Biochemist: The target is the Lon proteolytic domain of peroxisomal Lon protease homolog 2 from Aspergillus niger: HGRPGVVTGLVAYSTGGQGSILFIEVADMPGNGRVQLTGKLGDVLKESVEVALTWVKAHAFELGLTADPTEDIMKNRSLHVHCPSGAIPKDGPSAGLAHTMGLISLFTGKAVPPSVAMTGEVSLRGKVMPVGGIKEKLIGALRAGVKTVLLPHHNRKDVKDVPQEVSEGLEIVYVTHIWEAIRQVWPD

The starting nanobody, numbered sequentially, is: QVKLEESGGGLVQAGRSLRLSCAASEHLSGLLTMGWFRQAPGKERESVAVIMIDLNVTSYADSVKGRFTISRDNAKKTLYLQMNSLKPEDTAVYYCAALYDLEDEEWSWGQGTQVTVSS

Structure prediction before any mutation:
Amino acid sequence: HGRPGVVTGLVAYSTGGQGSILFIEVADMPGNGRVQLTGKLGDVLKESVEVALTWVKAHAFELGLTADPTEDIMKNRSLHVHCPSGAIPKDGPSAGLAHTMGLISLFTGKAVPPSVAMTGEVSLRGKVMPVGGIKEKLIGALRAGVKTVLLPHHNRKDVKDVPQEVSEGLEIVYVTHIWEAIRQVWPD
Amino acid sequence: QVKLEESGGGLVQAGRSLRLSCAASEHLSGLLTMGWFRQAPGKERESVAVIMIDLNVTSYADSVKGRFTISRDNAKKTLYLQMNSLKPEDTAVYYCAALYDLEDEEWSWGQGTQVTVSS
């Protein structure tokens, strides 16, 4: 539900033209900066989580998490990232944006609304990169009762293949950067 | 580019308080992050307090925690720094800064306001 560190991602599966929501859970614990990943997709998720964490650490000052730009926000904590899906996605989890928003949610204590889902990969500069499986992801989001979906800006062309009933049943918000996602999820 | 103007500095006795103001040319909701910085003679500029606007998340330098409070008034387009229990070590030029473009990570800076704390 709406708890800090829980984000609704989207997944498209290899077969059947199917997709679903995917809850990504990030929790912290006392520790020395380690990141543990669990779920069948652990190896696939590892690089995505590392990029997300790098971006959050590098921008901790700008995010208001520290007044010391040289501080390592992981110095006294470790993280556990859990992604419980057992099925193999066709283009990987494409969960970089979700991981980044989950980390921000955890560190700030601000929950992402459960009615918001998102997909996209993120670069080390925080750009939201296009992903595959948009049709399957949007159908899965609508069926799961999602109201708003954040998509990479450059996936706008892929929404054309989505049944009009699905695209009109969702508020689709295109983003190019993590800051745009923050503003959409947590408007001032 | 947002324009920032600080005010409220001056000479004050140790133990007393000052409130700095920073007037912005744009609504604060259009900015990403704002902060107060200071630079004492012969020292590098240092961060004092930061607020991430959308999340209303704040952090403070260790040297000012418990004494300084960052706040804002969106209707007045103004950021504040309430400085209590001032010490001679707080003597510096204080700057307001705002981040408005993350892709280039560009900050806009005010001209600064002098705070001098006498013993």

Structural biologist: Every structure and outcome here comes from computational prediction of the interface, not from measurement.

Biochemist: What does V57T do in CDR2?

Structural biologist: It is predicted to improve binding. Like valine, threonine lies against the target's Gly64 and Thr108, but it adds a hydrogen bond to the backbone of target Leu63. Gaining a hydroxyl without extra bulk probably explains the benefit. This candidate becomes the reference.

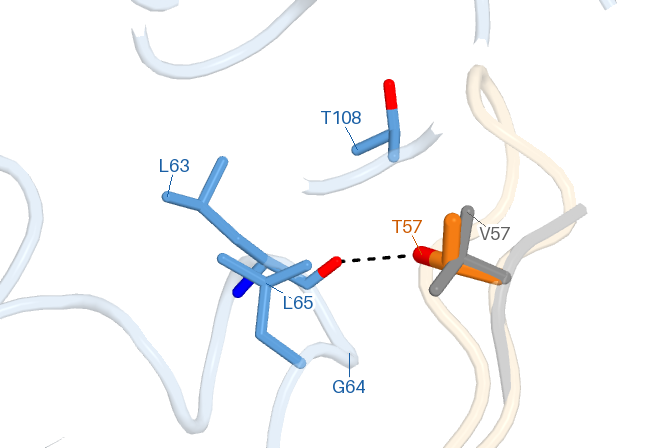
V57T beside target Leu63, Gly64, Leu65 and Thr108, with the old side chain gray, the new one orange and target residues blue. Only one of the repeated predictions is pictured each time, with dashes for its possible hydrogen bonds; the description keeps to bonds found in a majority of the models.

Biochemist: And E105Y in CDR3?

Structural biologist: It underperforms badly in silico. Glutamate hydrogen-bonds to target His59 and Trp179, whereas tyrosine only rests against Trp179. The pose also shifts, so the damage may extend beyond those two bonds.

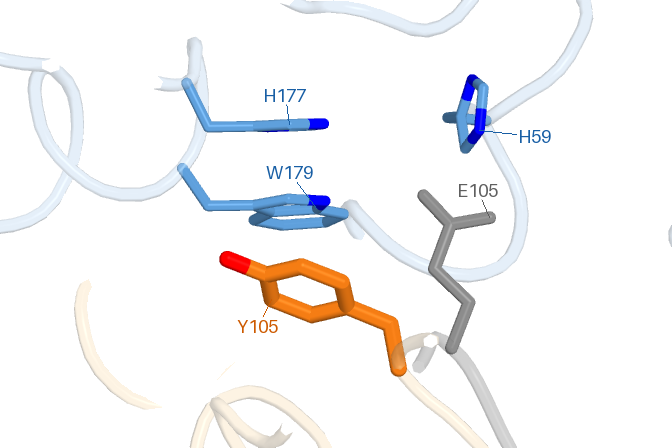
E105Y with target His59, His177 and Trp179.

Biochemist: What about D54V/L55F in CDR2?

Structural biologist: The pair is predicted to impair binding severely. Val54 trades a salt bridge with target Arg183 for nonpolar contact with Ile182 and Trp186. Phe55 keeps leucine's target neighbors and adds Thr108, but the binder's Thr57 loses its backbone hydrogen bond. The larger ring may disturb the loop, though neither substitution can be blamed individually.

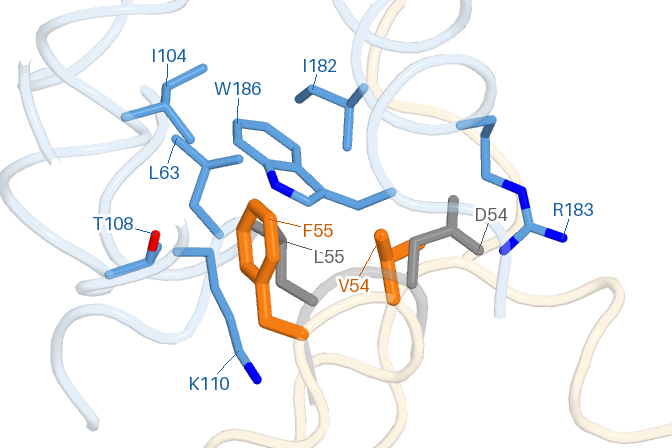
D54V/L55F with target Leu63, Ile104, Thr108, Lys110, Ile182, Arg183 and Trp186.

Biochemist: How does L32I fare in CDR1?

Structural biologist: It outperforms the reference in silico and is carried forward. Both side chains lie against target Trp179, and a few contacts disappear elsewhere, so the contacts don't explain the gain. Isoleucine's branching may simply fit better.

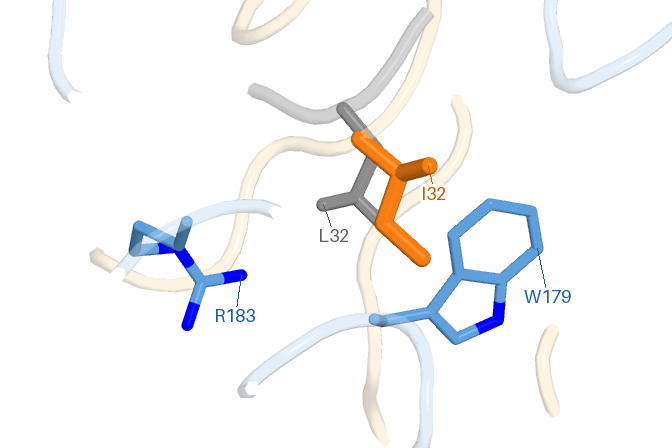
L32I with target Trp179 and Arg183.

Biochemist: What happens with V50M in CDR2?

Structural biologist: Predicted binding is greatly impaired. Methionine still touches target Phe61, but the binder's Ser59 loses hydrogen bonds to the backbone of target Gly64 and Leu65, while gaining one to Ala67. The longer side chain probably changes how this target loop sits.

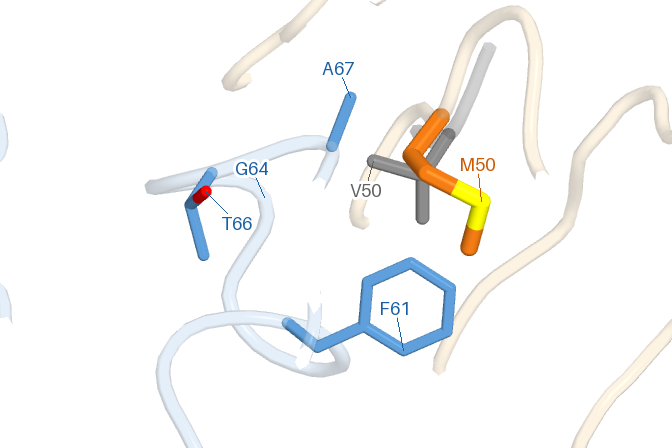
V50M with target Phe61, Gly64, Thr66 and Ala67.

Biochemist: And D54T on its own?

Structural biologist: It performs about the same in silico, so the reference stays. Threonine gives up the salt bridge to target Arg183 and meets Ile182 and Trp186 instead. That charge pair seems replaceable, so its loss alone is unlikely to explain D54V/L55F.

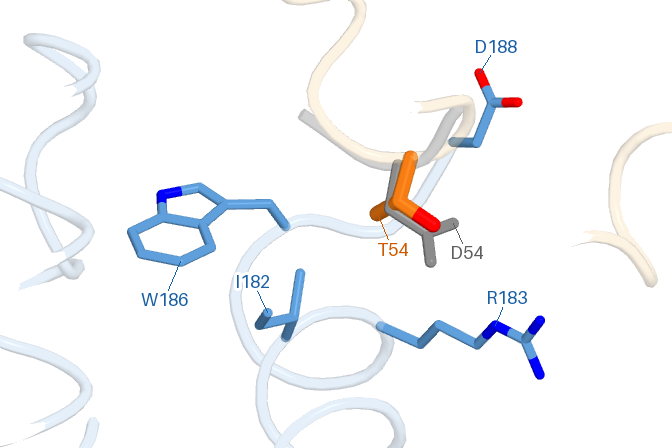
D54T with target Ile182, Arg183, Trp186 and Asp188.

Biochemist: What does V50S do?

Structural biologist: This candidate underperforms by a wide margin in silico. Serine hardly reaches target Phe61, and the binder's Ser47 and Ser59 lose hydrogen bonds to the backbone of target Ala67 and Leu65, respectively. Valine seems to provide nonpolar filling that supports those neighboring bonds.

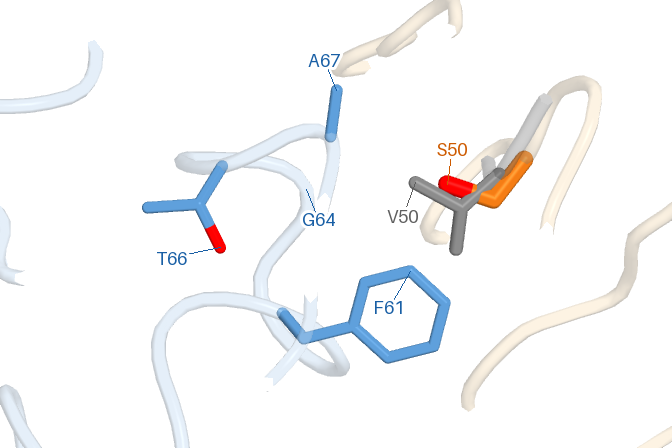
V50S with target Phe61, Gly64, Thr66 and Ala67.

Biochemist: How about T57W?

Structural biologist: It is predicted to impair binding sharply, and the complex cannot be modelled reliably. Threonine nestles against target Gly64 and Thr108 while bonding to the Leu63 backbone. Tryptophan lacks that hydroxyl and is probably too large for the space.

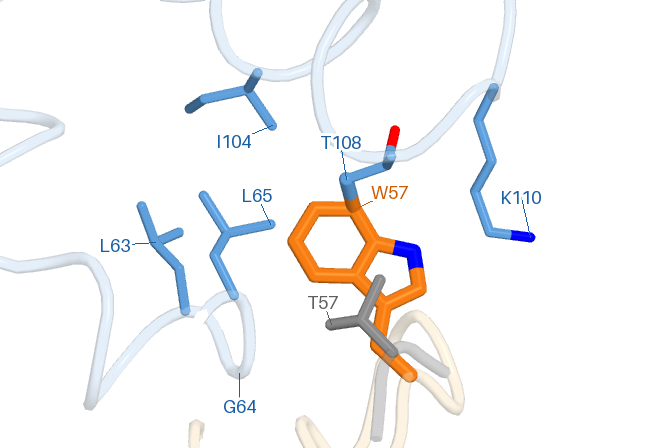
T57W with target Leu63, Gly64, Leu65, Ile104, Thr108 and Lys110.

Biochemist: And I32S?

Structural biologist: It heavily underperforms in silico, also leaving the binder's placement uncertain. There are no dependable new contacts to compare, but a small polar serine would presumably cover less of target Trp179 than isoleucine does.

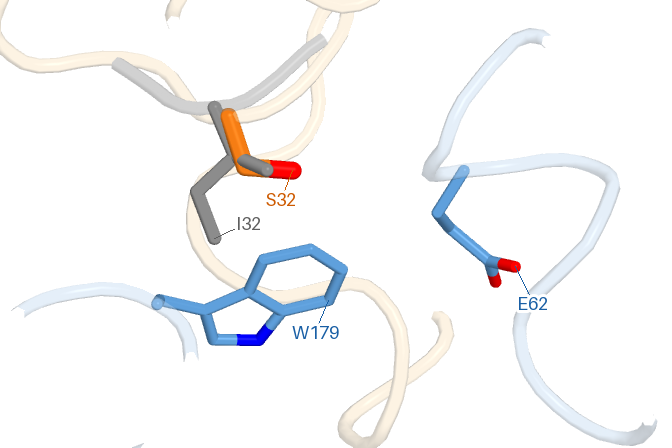
I32S laid onto the earlier design's pose, with target Glu62 and Trp179.

Biochemist: What comes of E105F?

Structural biologist: Phenylalanine is predicted to impair binding. In this reference, glutamate hydrogen-bonds to target Trp179. The ring touches that residue but has no polar group to replace the bond, which may account for the decline.

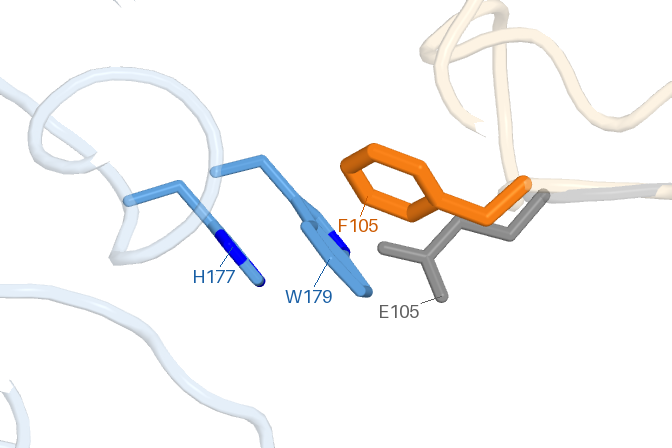
E105F with target His177 and Trp179.

Biochemist: And D54G/E105Y together?

Structural biologist: Predicted binding is essentially unchanged, and the reference stays. Gly54 loses the salt bridge to target Arg183 and only grazes the target. Tyr105 lies against target Trp179 and now hydrogen-bonds to His177, which phenylalanine cannot do. This candidate differs from the earlier E105Y at both 32 and 54, so tyrosine's effect seems to depend on context.

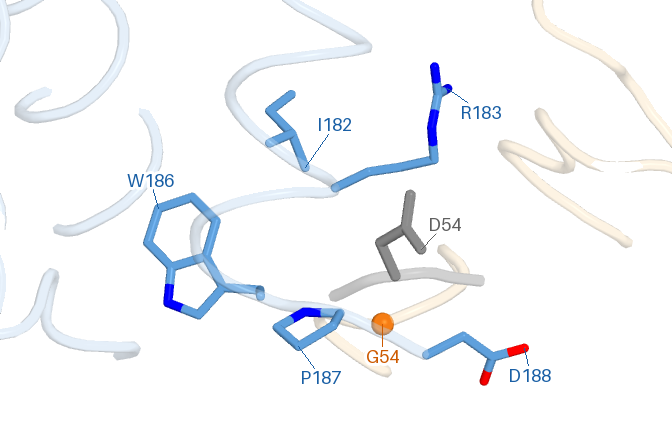
D54G with target Ile182, Arg183, Trp186, Pro187 and Asp188.

Biochemist: What about S59D in CDR2?

Structural biologist: In silico, it underperforms drastically. Serine hydrogen-bonds to the backbone of target Gly64, Leu65 and Thr66. With aspartate the pose shifts, and the residue instead forms a salt bridge with target Arg34 and a hydrogen bond with Gln36. A carboxylate cannot donate hydrogen bonds as a hydroxyl does, which probably makes it a poor partner for the original loop.

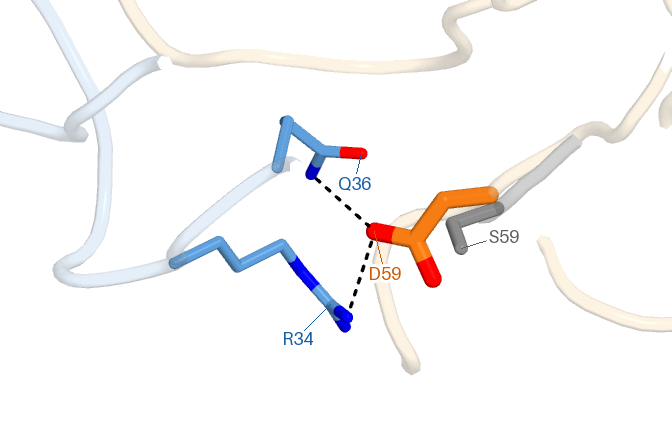
S59D with target Arg34 and Gln36, the old binder laid onto the new pose.

Biochemist: How does M52N/D54S fare in CDR2?

Structural biologist: The pair is predicted to improve binding and becomes the reference. Methionine touches target Glu62, Leu63, Trp179 and Ile182. Asparagine keeps the Leu63 contact and hydrogen-bonds to the Glu62 backbone, while Ser54 gives up the Arg183 salt bridge and makes little contact. Elsewhere, the binder's Ile53 and Arg72 engage target Asp188. The new backbone bond may help, but the two substitutions' contributions cannot be separated.

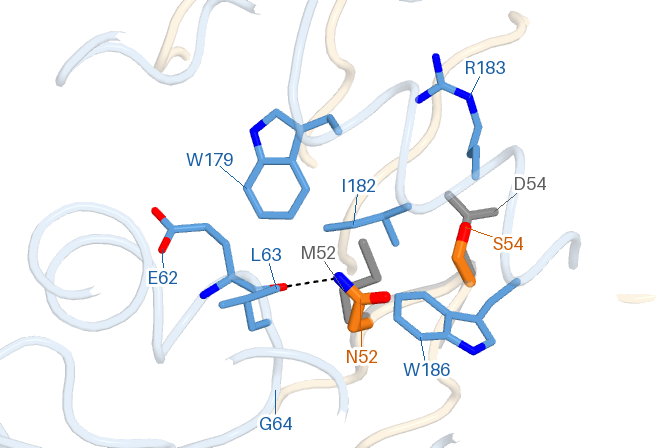
M52N/D54S with target Glu62, Leu63, Gly64, Trp179, Ile182, Arg183 and Trp186.

Biochemist: What does I32E do?

Structural biologist: It underperforms in silico. Glutamate keeps contact with target Trp179 and forms a salt bridge with Arg183, but the binder's Asp101 loses its own bridge to that arginine. One charge pair apparently just replaces another, while Trp179 gets a less hydrophobic neighbor.

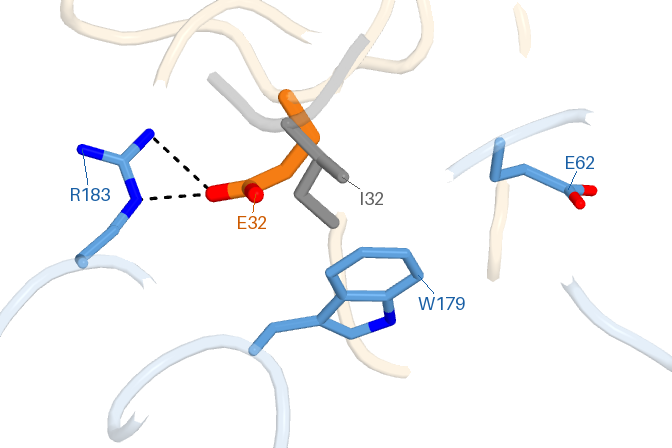
I32E with target Glu62, Trp179 and Arg183.

Biochemist: And V50F/L55I?

Structural biologist: Together they are predicted to impair binding substantially. Phe50 still meets target Phe61. Ile55 loses target Ile104 but gains a backbone hydrogen bond to Lys110. The binder's Ser59 loses its bonds to target Gly64 and Leu65, as with V50M. That resemblance suggests crowding at 50, although L55I may contribute.

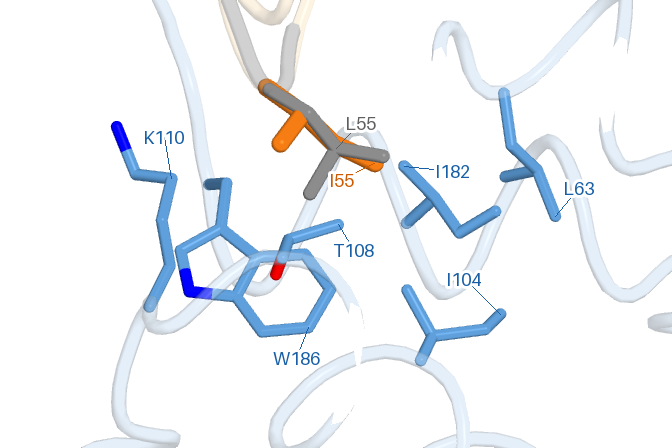
L55I with target Leu63, Ile104, Thr108, Lys110, Ile182 and Trp186.

Biochemist: Which design is best overall?

Structural biologist: The one carrying L32I/M52N/D54S/V57T, which far outperforms the start in silico and has a confidently predicted interface: QVKLEESGGGLVQAGRSLRLSCAASEHLSGLITMGWFRQAPGKERESVAVINISLNTTSYADSVKGRFTISRDNAKKTLYLQMNSLKPEDTAVYYCAALYDLEDEEWSWGQGTQVTVSS

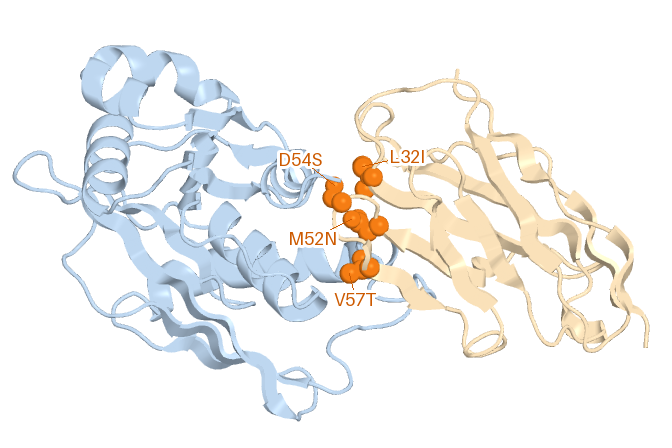
The final complex, with the target pale blue, the binder pale orange and side chains that differ from the start as orange spheres.

Biochemist: So what does this target want from a binder?

Structural biologist: The predictions favor compact polar side chains that hydrogen-bond to the target backbone from Glu62 to Ala67. The binder's Thr33, Ser47, Asn52, Thr57 and Ser59 do this, with the clearest evidence for threonine at 57 and serine at 59.

They also favor well-fitted hydrophobic contacts. Binder Ile32 covers target Trp179, and Val50 meets target Phe61 alongside Phe37 and Trp107. Binder Leu55 sits among target Ile104, Thr108, Lys110, Ile182 and Trp186, though it is never varied alone. Position 54 can do without its charge, while binder Asp101 and Arg72 pair with target Arg183 and Asp188.

The predictions argue against bulk at 57, aspartate at 59, serine or glutamate at 32, and either enlarging or shrinking Val50. Aromatics at 105 bring no predicted gain, and a new salt bridge is a poor trade when it displaces existing contacts.